Binder design against a Pseudomonas HEPN AbiU2-like domain-containing protein

The binder covered a broad, mostly helical surface of its target, a HEPN AbiU2-like domain-containing protein from Pseudomonas. Helices from both ends of the target chain, with adjoining loops, offered aromatic and aliphatic side chains interspersed with charged ones.

Target sequence: MEELDPQSLQFKEVCAYYGAAMHMAQVLEHGIVNALFFLDFLPRKGDWTDEEYEDFFDGSFSKTFGALVHSLKKITTVPTDLESLIHRSNKRRNHLAHTFFRESMDVLYAGGFDEIVTALNEDIELFSATDKRLTALLEPIWLQAGWTMERIEEEAAQYKAELKNKRSEVNDVQ

Starting minibinder, 73 residues: MTFTFVIKVSGTREEALEQGLAKARSIADENIDSLDPDGDLRIIFVPFEDDGKNRAFVSIRYIPAAFHPENLR

Predicted starting complex, target first:
């Protein structure tokens, strides 16, 4: 297959950064659902059924990002600076989902590749930092419930090592 | 990629942790068995009680190494 011209290579690279940004927005979306679960759903009553837990997650992941953000803003324990990050994240995610390619193609072909990549990296950092702040908000609740980072980190490391060994074994099968 | 779910757990707190982590591994194996082991894998496990029933919240997060900023260029 012939090589892509330089602008086509730039567009492919923009798509890679876009995919990373949208993936991180989905990570943040899950972080918002986790916050809604611990700060809103669980405290409402003390007798949820297995089906009701499943319905919460299925229902939550069927909502738009904006609807989840709206629900989270109703929770009074969310700090004002974190609420601002969530608001920015919602605006940036909506731009990426609905507007990004329409506006970015003109910018790209005018020589603005670095500008586009810089903006996408800023989005990745925003979504990641917002998710980390949401997680930090939940950690005291998790620690009271008996969550320990050390054991879970050890298990994750062991699982990653097992994946590496599986991958080596598959590659050695000839 | 992120998977989030709640499971029933039983026994001591240590036994419940083992049940939750075993379930998390099973789900990861079924859904991300071709993932790059250099990616960022995080497992969050939170035991809790609801109406006297023992449960655990489990969240698995995976960010492929290909999505790290240094690997996009």

All structures and outcomes here were computed from models of the interface, not measured. Each candidate was made from, and compared with, the baseline, meaning the best design up to that point.

1. Note: R25K with L41F was expected to weaken the complex. In the binder's helix, Lys25 still lay against target Tyr159 but lacked the salt bridge from Arg25 to target Glu162. On binder strand 2, Phe41 touched target Tyr159 and Lys160, as leucine had. Either the missing charge pair or the bulkier ring could have been responsible.

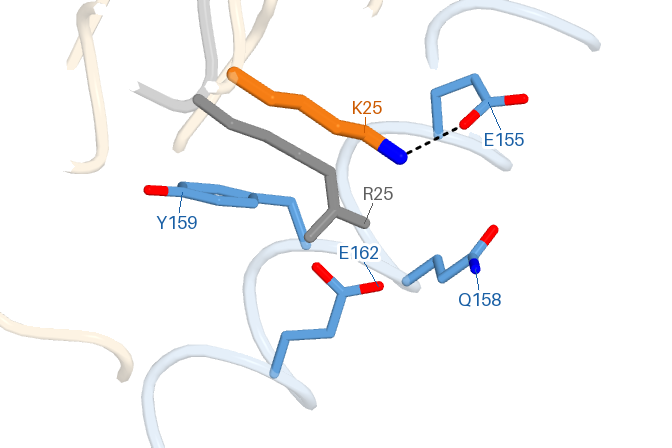
R25K beside target Glu155, Tyr159 and Glu162, with the old side chain gray, the new one orange and target residues blue. The close-ups each come from a single predicted structure, whose polar contacts are dashed; the discussion ignores those that don't recur across predictions.

2. The prediction for F48D with R61Q was strongly affinity-reducing. Binder Phe48, on strand 2, had nestled against target Phe37, Leu42 and Tyr53, while binder Arg61, on strand 3, had touched target Val27 and paired with target Asp131. The candidate could not be placed reliably, so its contacts were unknown. Putting a charge into a hydrophobic patch and removing a salt bridge were both plausible costs.

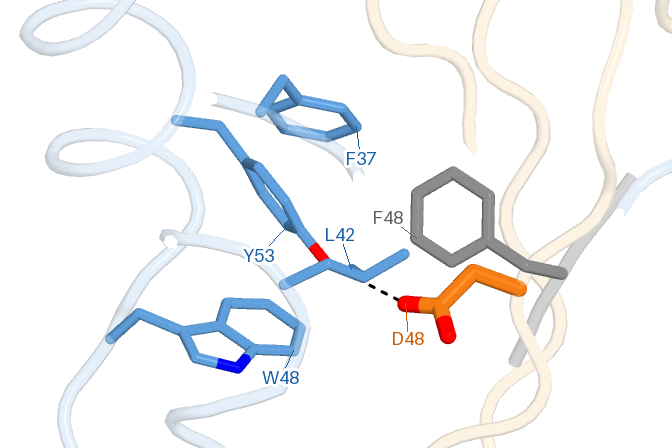
F48D with target Phe37, Leu42, Trp48 and Tyr53.

3. With D50F and Y62T, the binder was expected to bind less tightly. Its Asp50, on strand 2, had rested on target Gly46 and hydrogen-bonded to target Tyr53 and the backbone of target Asp47 and Trp48. Phe50 made no lasting contact, and binder Asp51 lost its backbone bond to target Gly46. Binder position 62 only grazed target His23 either way. The ring may have suited this target loop poorly, although neither mutation was tested alone.

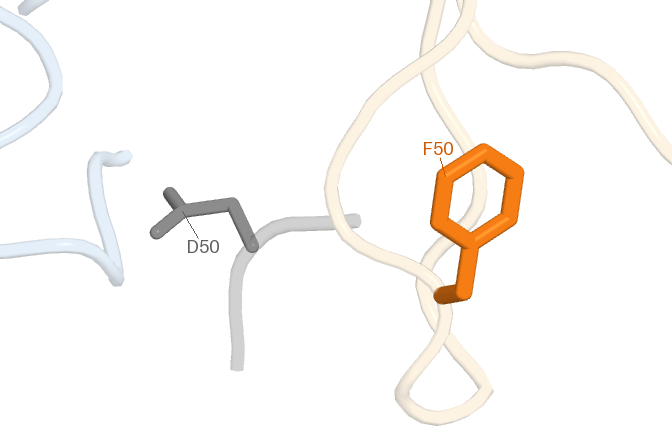
D50F, with the old binder laid onto the new pose and no target residue near enough to draw.

4. Carrying D50N, the binder formed a predicted interaction that roughly matched the baseline's. Asn50 kept the hydrogen bonds of aspartate and added one to the backbone of target Gly46, while a little packing was lost elsewhere. A negative charge therefore seemed unnecessary here. The starting design remained the baseline.

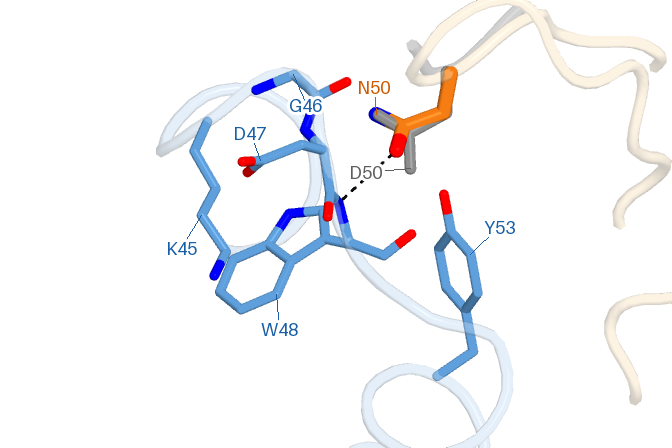
D50N with target Gly46, Asp47, Trp48 and Tyr53.

5. L72F was predicted to render the binder less potent at binding the target. In the binder's terminal loop, both leucine and phenylalanine sat against target Ala16, Tyr17 and Ala20. Some packing even appeared elsewhere, so the contacts did not explain the decline. Perhaps a rigid ring fitted this helix face less comfortably.

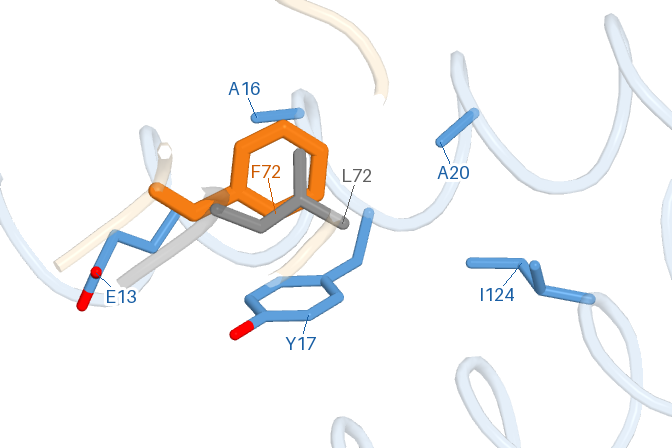
L72F with target Ala16, Tyr17 and Ala20.

6. Note: F45V was expected to strengthen the complex. On binder strand 2, Phe45 had leaned on target Ile152, whereas Val45 only brushed target Trp147. The new contacts came from the binder's helix: Leu21 met target Trp147, and Arg13 touched target Ala145 and hydrogen-bonded to the backbone of target Gln144. A smaller, strand-favoring side chain probably let the surrounding surfaces settle together. This candidate became the baseline.

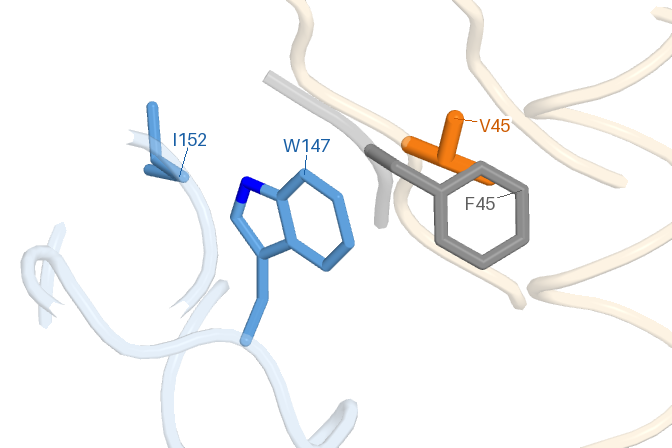
F45V with target Trp147 and Ile152.

7. The prediction for F5L was about affinity-neutral. Binder Phe5, on strand 1, had scarcely reached target Phe57, and leucine made no consistent contact. Side chains alternate between the faces of a strand, and here binder positions 4 and 6 were the ones engaging the target. The mutation was not kept.

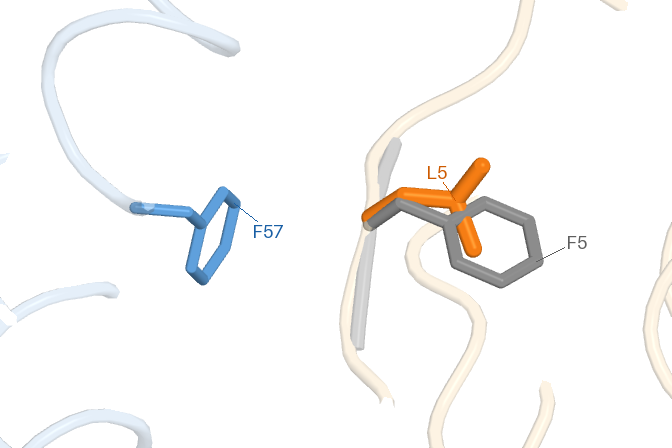
F5L with target Phe57.

8. With V6I and L72V, the binder was expected to bind less tightly. On strand 1, its Ile6 retained the contacts of valine with target Phe37, Tyr53 and Phe57. Binder Val72 stayed on target Ala16, Tyr17 and Ala20, and its backbone gained a hydrogen bond to that tyrosine. These contacts offered no clear explanation, and the cost could not be assigned to either mutation.

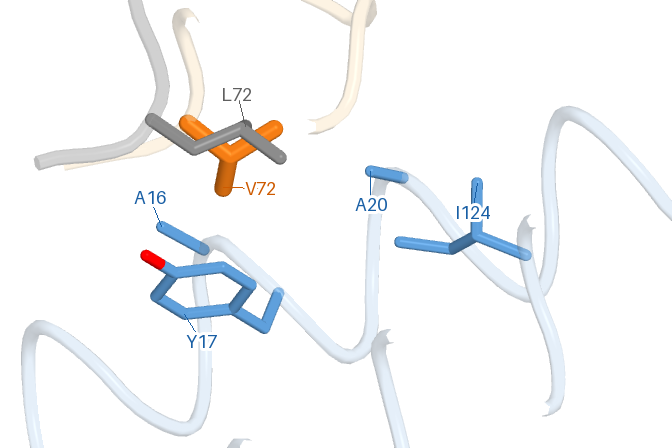
L72V with target Ala16, Tyr17, Ala20 and Ile124.

9. Carrying T2L and F3V, the binder formed a predicted interaction stronger than the baseline's. On its first strand, Thr2 had touched only target His30, while Leu2 also reached target Gln26 and Val27. Binder Phe3 had made no stable contact, but the backbone of Val3 hydrogen-bonded to target His30. Further hydrogen bonds linked binder Thr4 to target His30 and Asn34, and binder Ser59 to target Asn34. Together the mutations appeared to seat the strand better along the target helix, and both were carried forward.

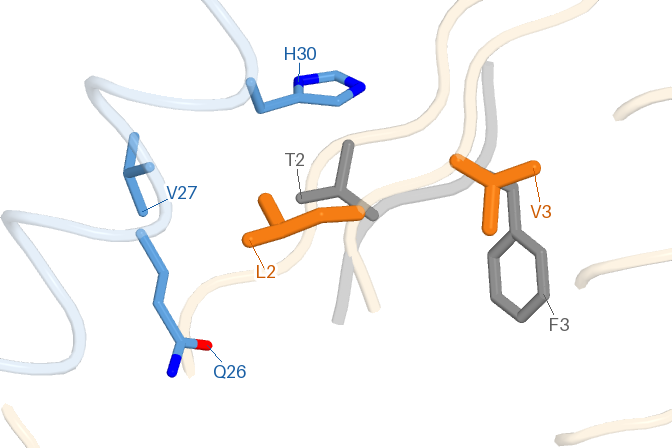
T2L and F3V with target Gln26, Val27 and His30.

10. A28R with R61P was predicted to render the binder far less potent at binding. In its helix, Arg28 kept contact with target Tyr159 and gained a salt bridge to target Glu162. Binder Arg61, however, had been hydrogen-bonding to target His30 and the backbone of target Val27 while pairing with target Asp131, and proline preserved none of this. The bridge from binder Glu14 to target Arg151 also vanished. Proline lacks a backbone NH and often distorts strands, making it the likelier, though unproven, cause.

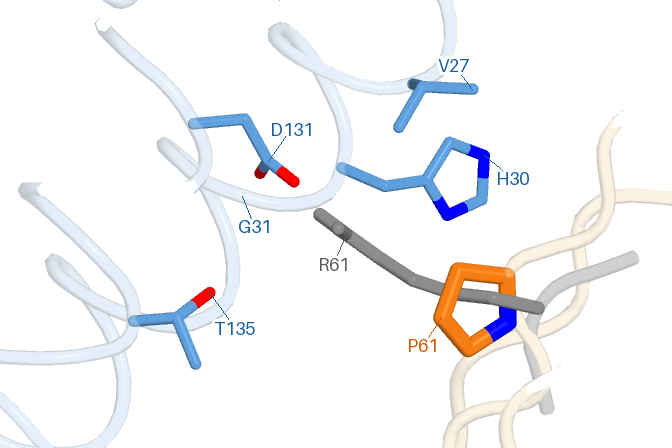
R61P with target Val27, His30 and Asp131.

11. Note: D50G with F57L was expected to leave the complex about as strong as before. On binder strand 3, Leu57 covered target Asn34, Phe37, Phe38 and Phe57, as the ring had. Binder Gly50 gave up the hydrogen bonds of aspartate and merely skimmed target Trp48 and Tyr53. Those bonds were apparently dispensable, or were offset by changes such as a new hydrogen bond from binder Arg42 to target Ser128. Neither mutation was retained.

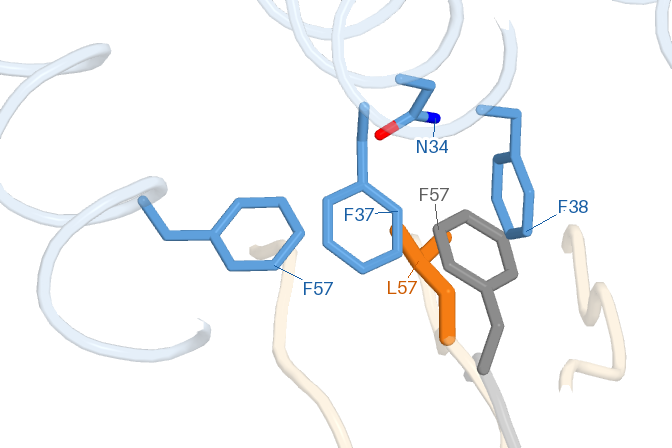
Binder mutation F57L with target Asn34, Phe37, Phe38 and Phe57.

12. The prediction for R61Y was affinity-reducing. Binder Tyr61 rested against target Val27 but reproduced neither the hydrogen bonds of arginine nor its salt bridge to target Asp131. More distant links, including binder Glu14 to target Arg151, were again lost. This single mutation suggested that the site favored a long, positively charged hydrogen-bond donor, consistent with candidates 2 and 10.

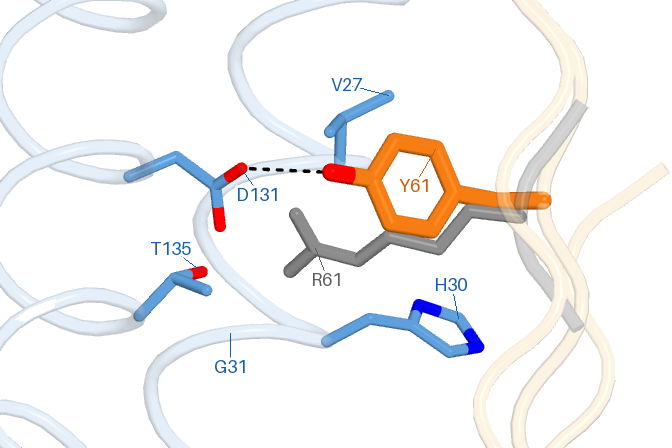
R61Y with target Val27, His30 and Asp131.

13. With T4S and A28L, the binder was expected to bind more tightly. On strand 1, its Ser4 preserved the hydrogen bonds to target His30 and Asn34 and touched target Phe61 as well as Phe57. In the helix, binder Leu28 offered target Tyr159 a larger hydrophobic side chain than alanine had. Elsewhere, binder Val46 reached target Ile141 and binder Phe57 reached target Trp142. The fit seemed closer, although the credit could not be divided. Both mutations entered the baseline.

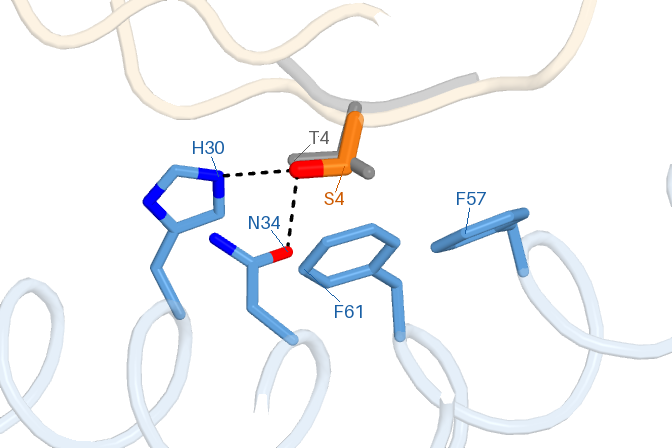
T4S with target His30, Asn34, Phe57 and Phe61.

14. Carrying R25E, the binder formed a predicted interaction about equal to the baseline's. Its Arg25 had bridged to target Glu155 and Glu162. Glu25 lost those bridges and put a like charge near target Glu155, yet still lay against target Tyr159. The contacts did not readily explain this tolerance, which cast doubt on the lost salt bridge as the cause in candidate 1. Arginine stayed.

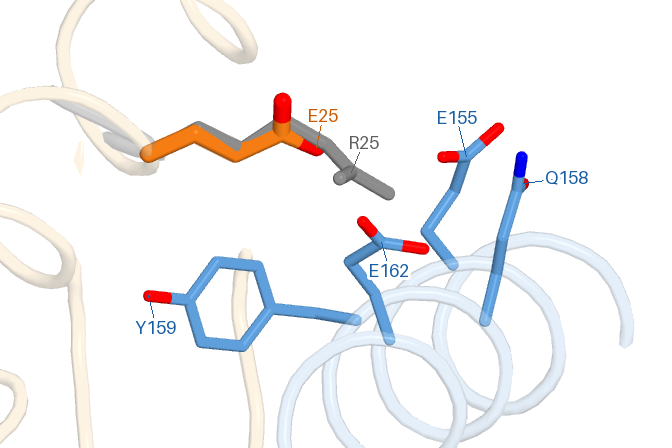
R25E with target Glu155, Tyr159 and Glu162.

15. F5L, now on the updated baseline, was predicted to render the binder neither appreciably more nor less potent at binding. Both side chains only grazed target Phe57. Some contacts shifted elsewhere, but binder position 5 again seemed peripheral, and phenylalanine stayed.

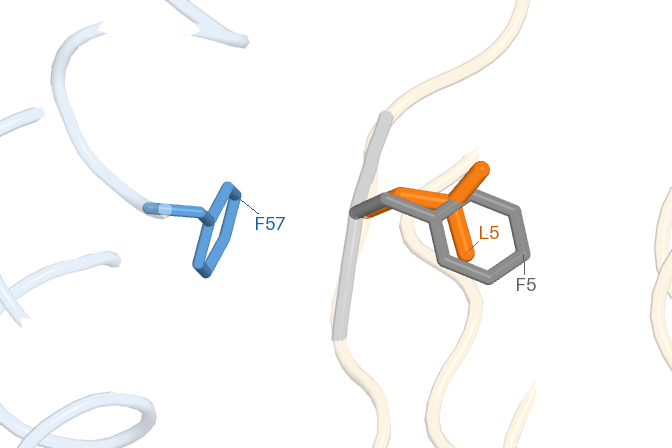
F5L beside target Phe57.

16. Note: D36E was expected to leave the strength of the complex essentially unchanged. In a binder loop, Asp36 had hardly touched target Leu163, while the longer Glu36 formed a salt bridge with target Arg167. Some packing against target Ile141 and Trp142 disappeared. That loss may have cancelled the gain, or competition from water may have made the bridge worth little. The mutation was not adopted.

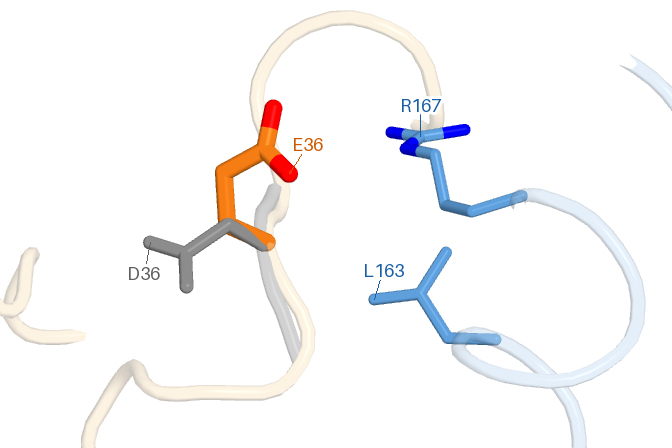
D36E with target Leu163 and Arg167.

The best design overall was candidate 13, which carried T2L, F3V, T4S, A28L and F45V. Its predicted binding was far better than that of the start, and its interface was modelled with confidence.

Final sequence: MLVSFVIKVSGTREEALEQGLAKARSILDENIDSLDPDGDLRIIVVPFEDDGKNRAFVSIRYIPAAFHPENLR

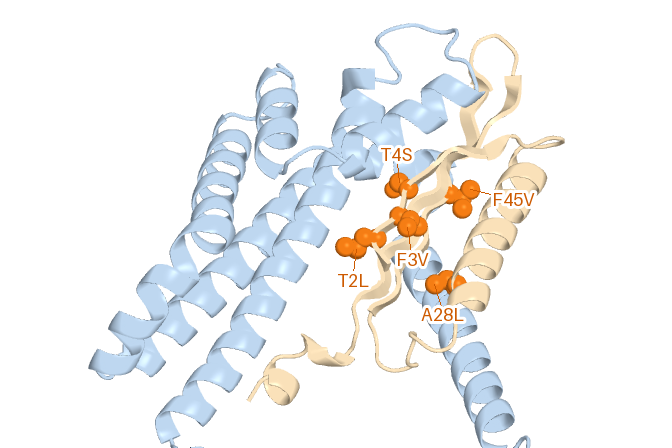
The whole final complex, with the target pale blue, the binder pale orange and side chains that differ from the start as orange spheres.

The predictions favored a binder whose strands laid hydrophobic side chains (Val6, Val46, Phe48 and Phe57) over target Phe37, Phe38, Tyr53 and Trp142. Beside this patch, they favored binder Arg61 for its polar links to target His30 and Asp131, and binder Leu2 with Val3 along the target helix bearing His30. They also preferred a small hydroxyl side chain at binder position 4 together with Leu28 against target Tyr159, a compact binder Val45 beside target Trp147, and binder Leu72 on target Ala16, Tyr17 and Ala20.

The models argued against replacing binder Arg61 or placing phenylalanine at binder positions 45 and 72. On the weaker evidence of paired mutations, they also disfavored aspartate at 48, phenylalanine at 41 or 50, and V6I with L72V. Binder positions 5, 25 and 36 tolerated some change, position 50 accepted asparagine, and Gly50 was tolerated together with Leu57. Predicted affinity seemed to depend more on well-fitted side chains than on additional salt bridges.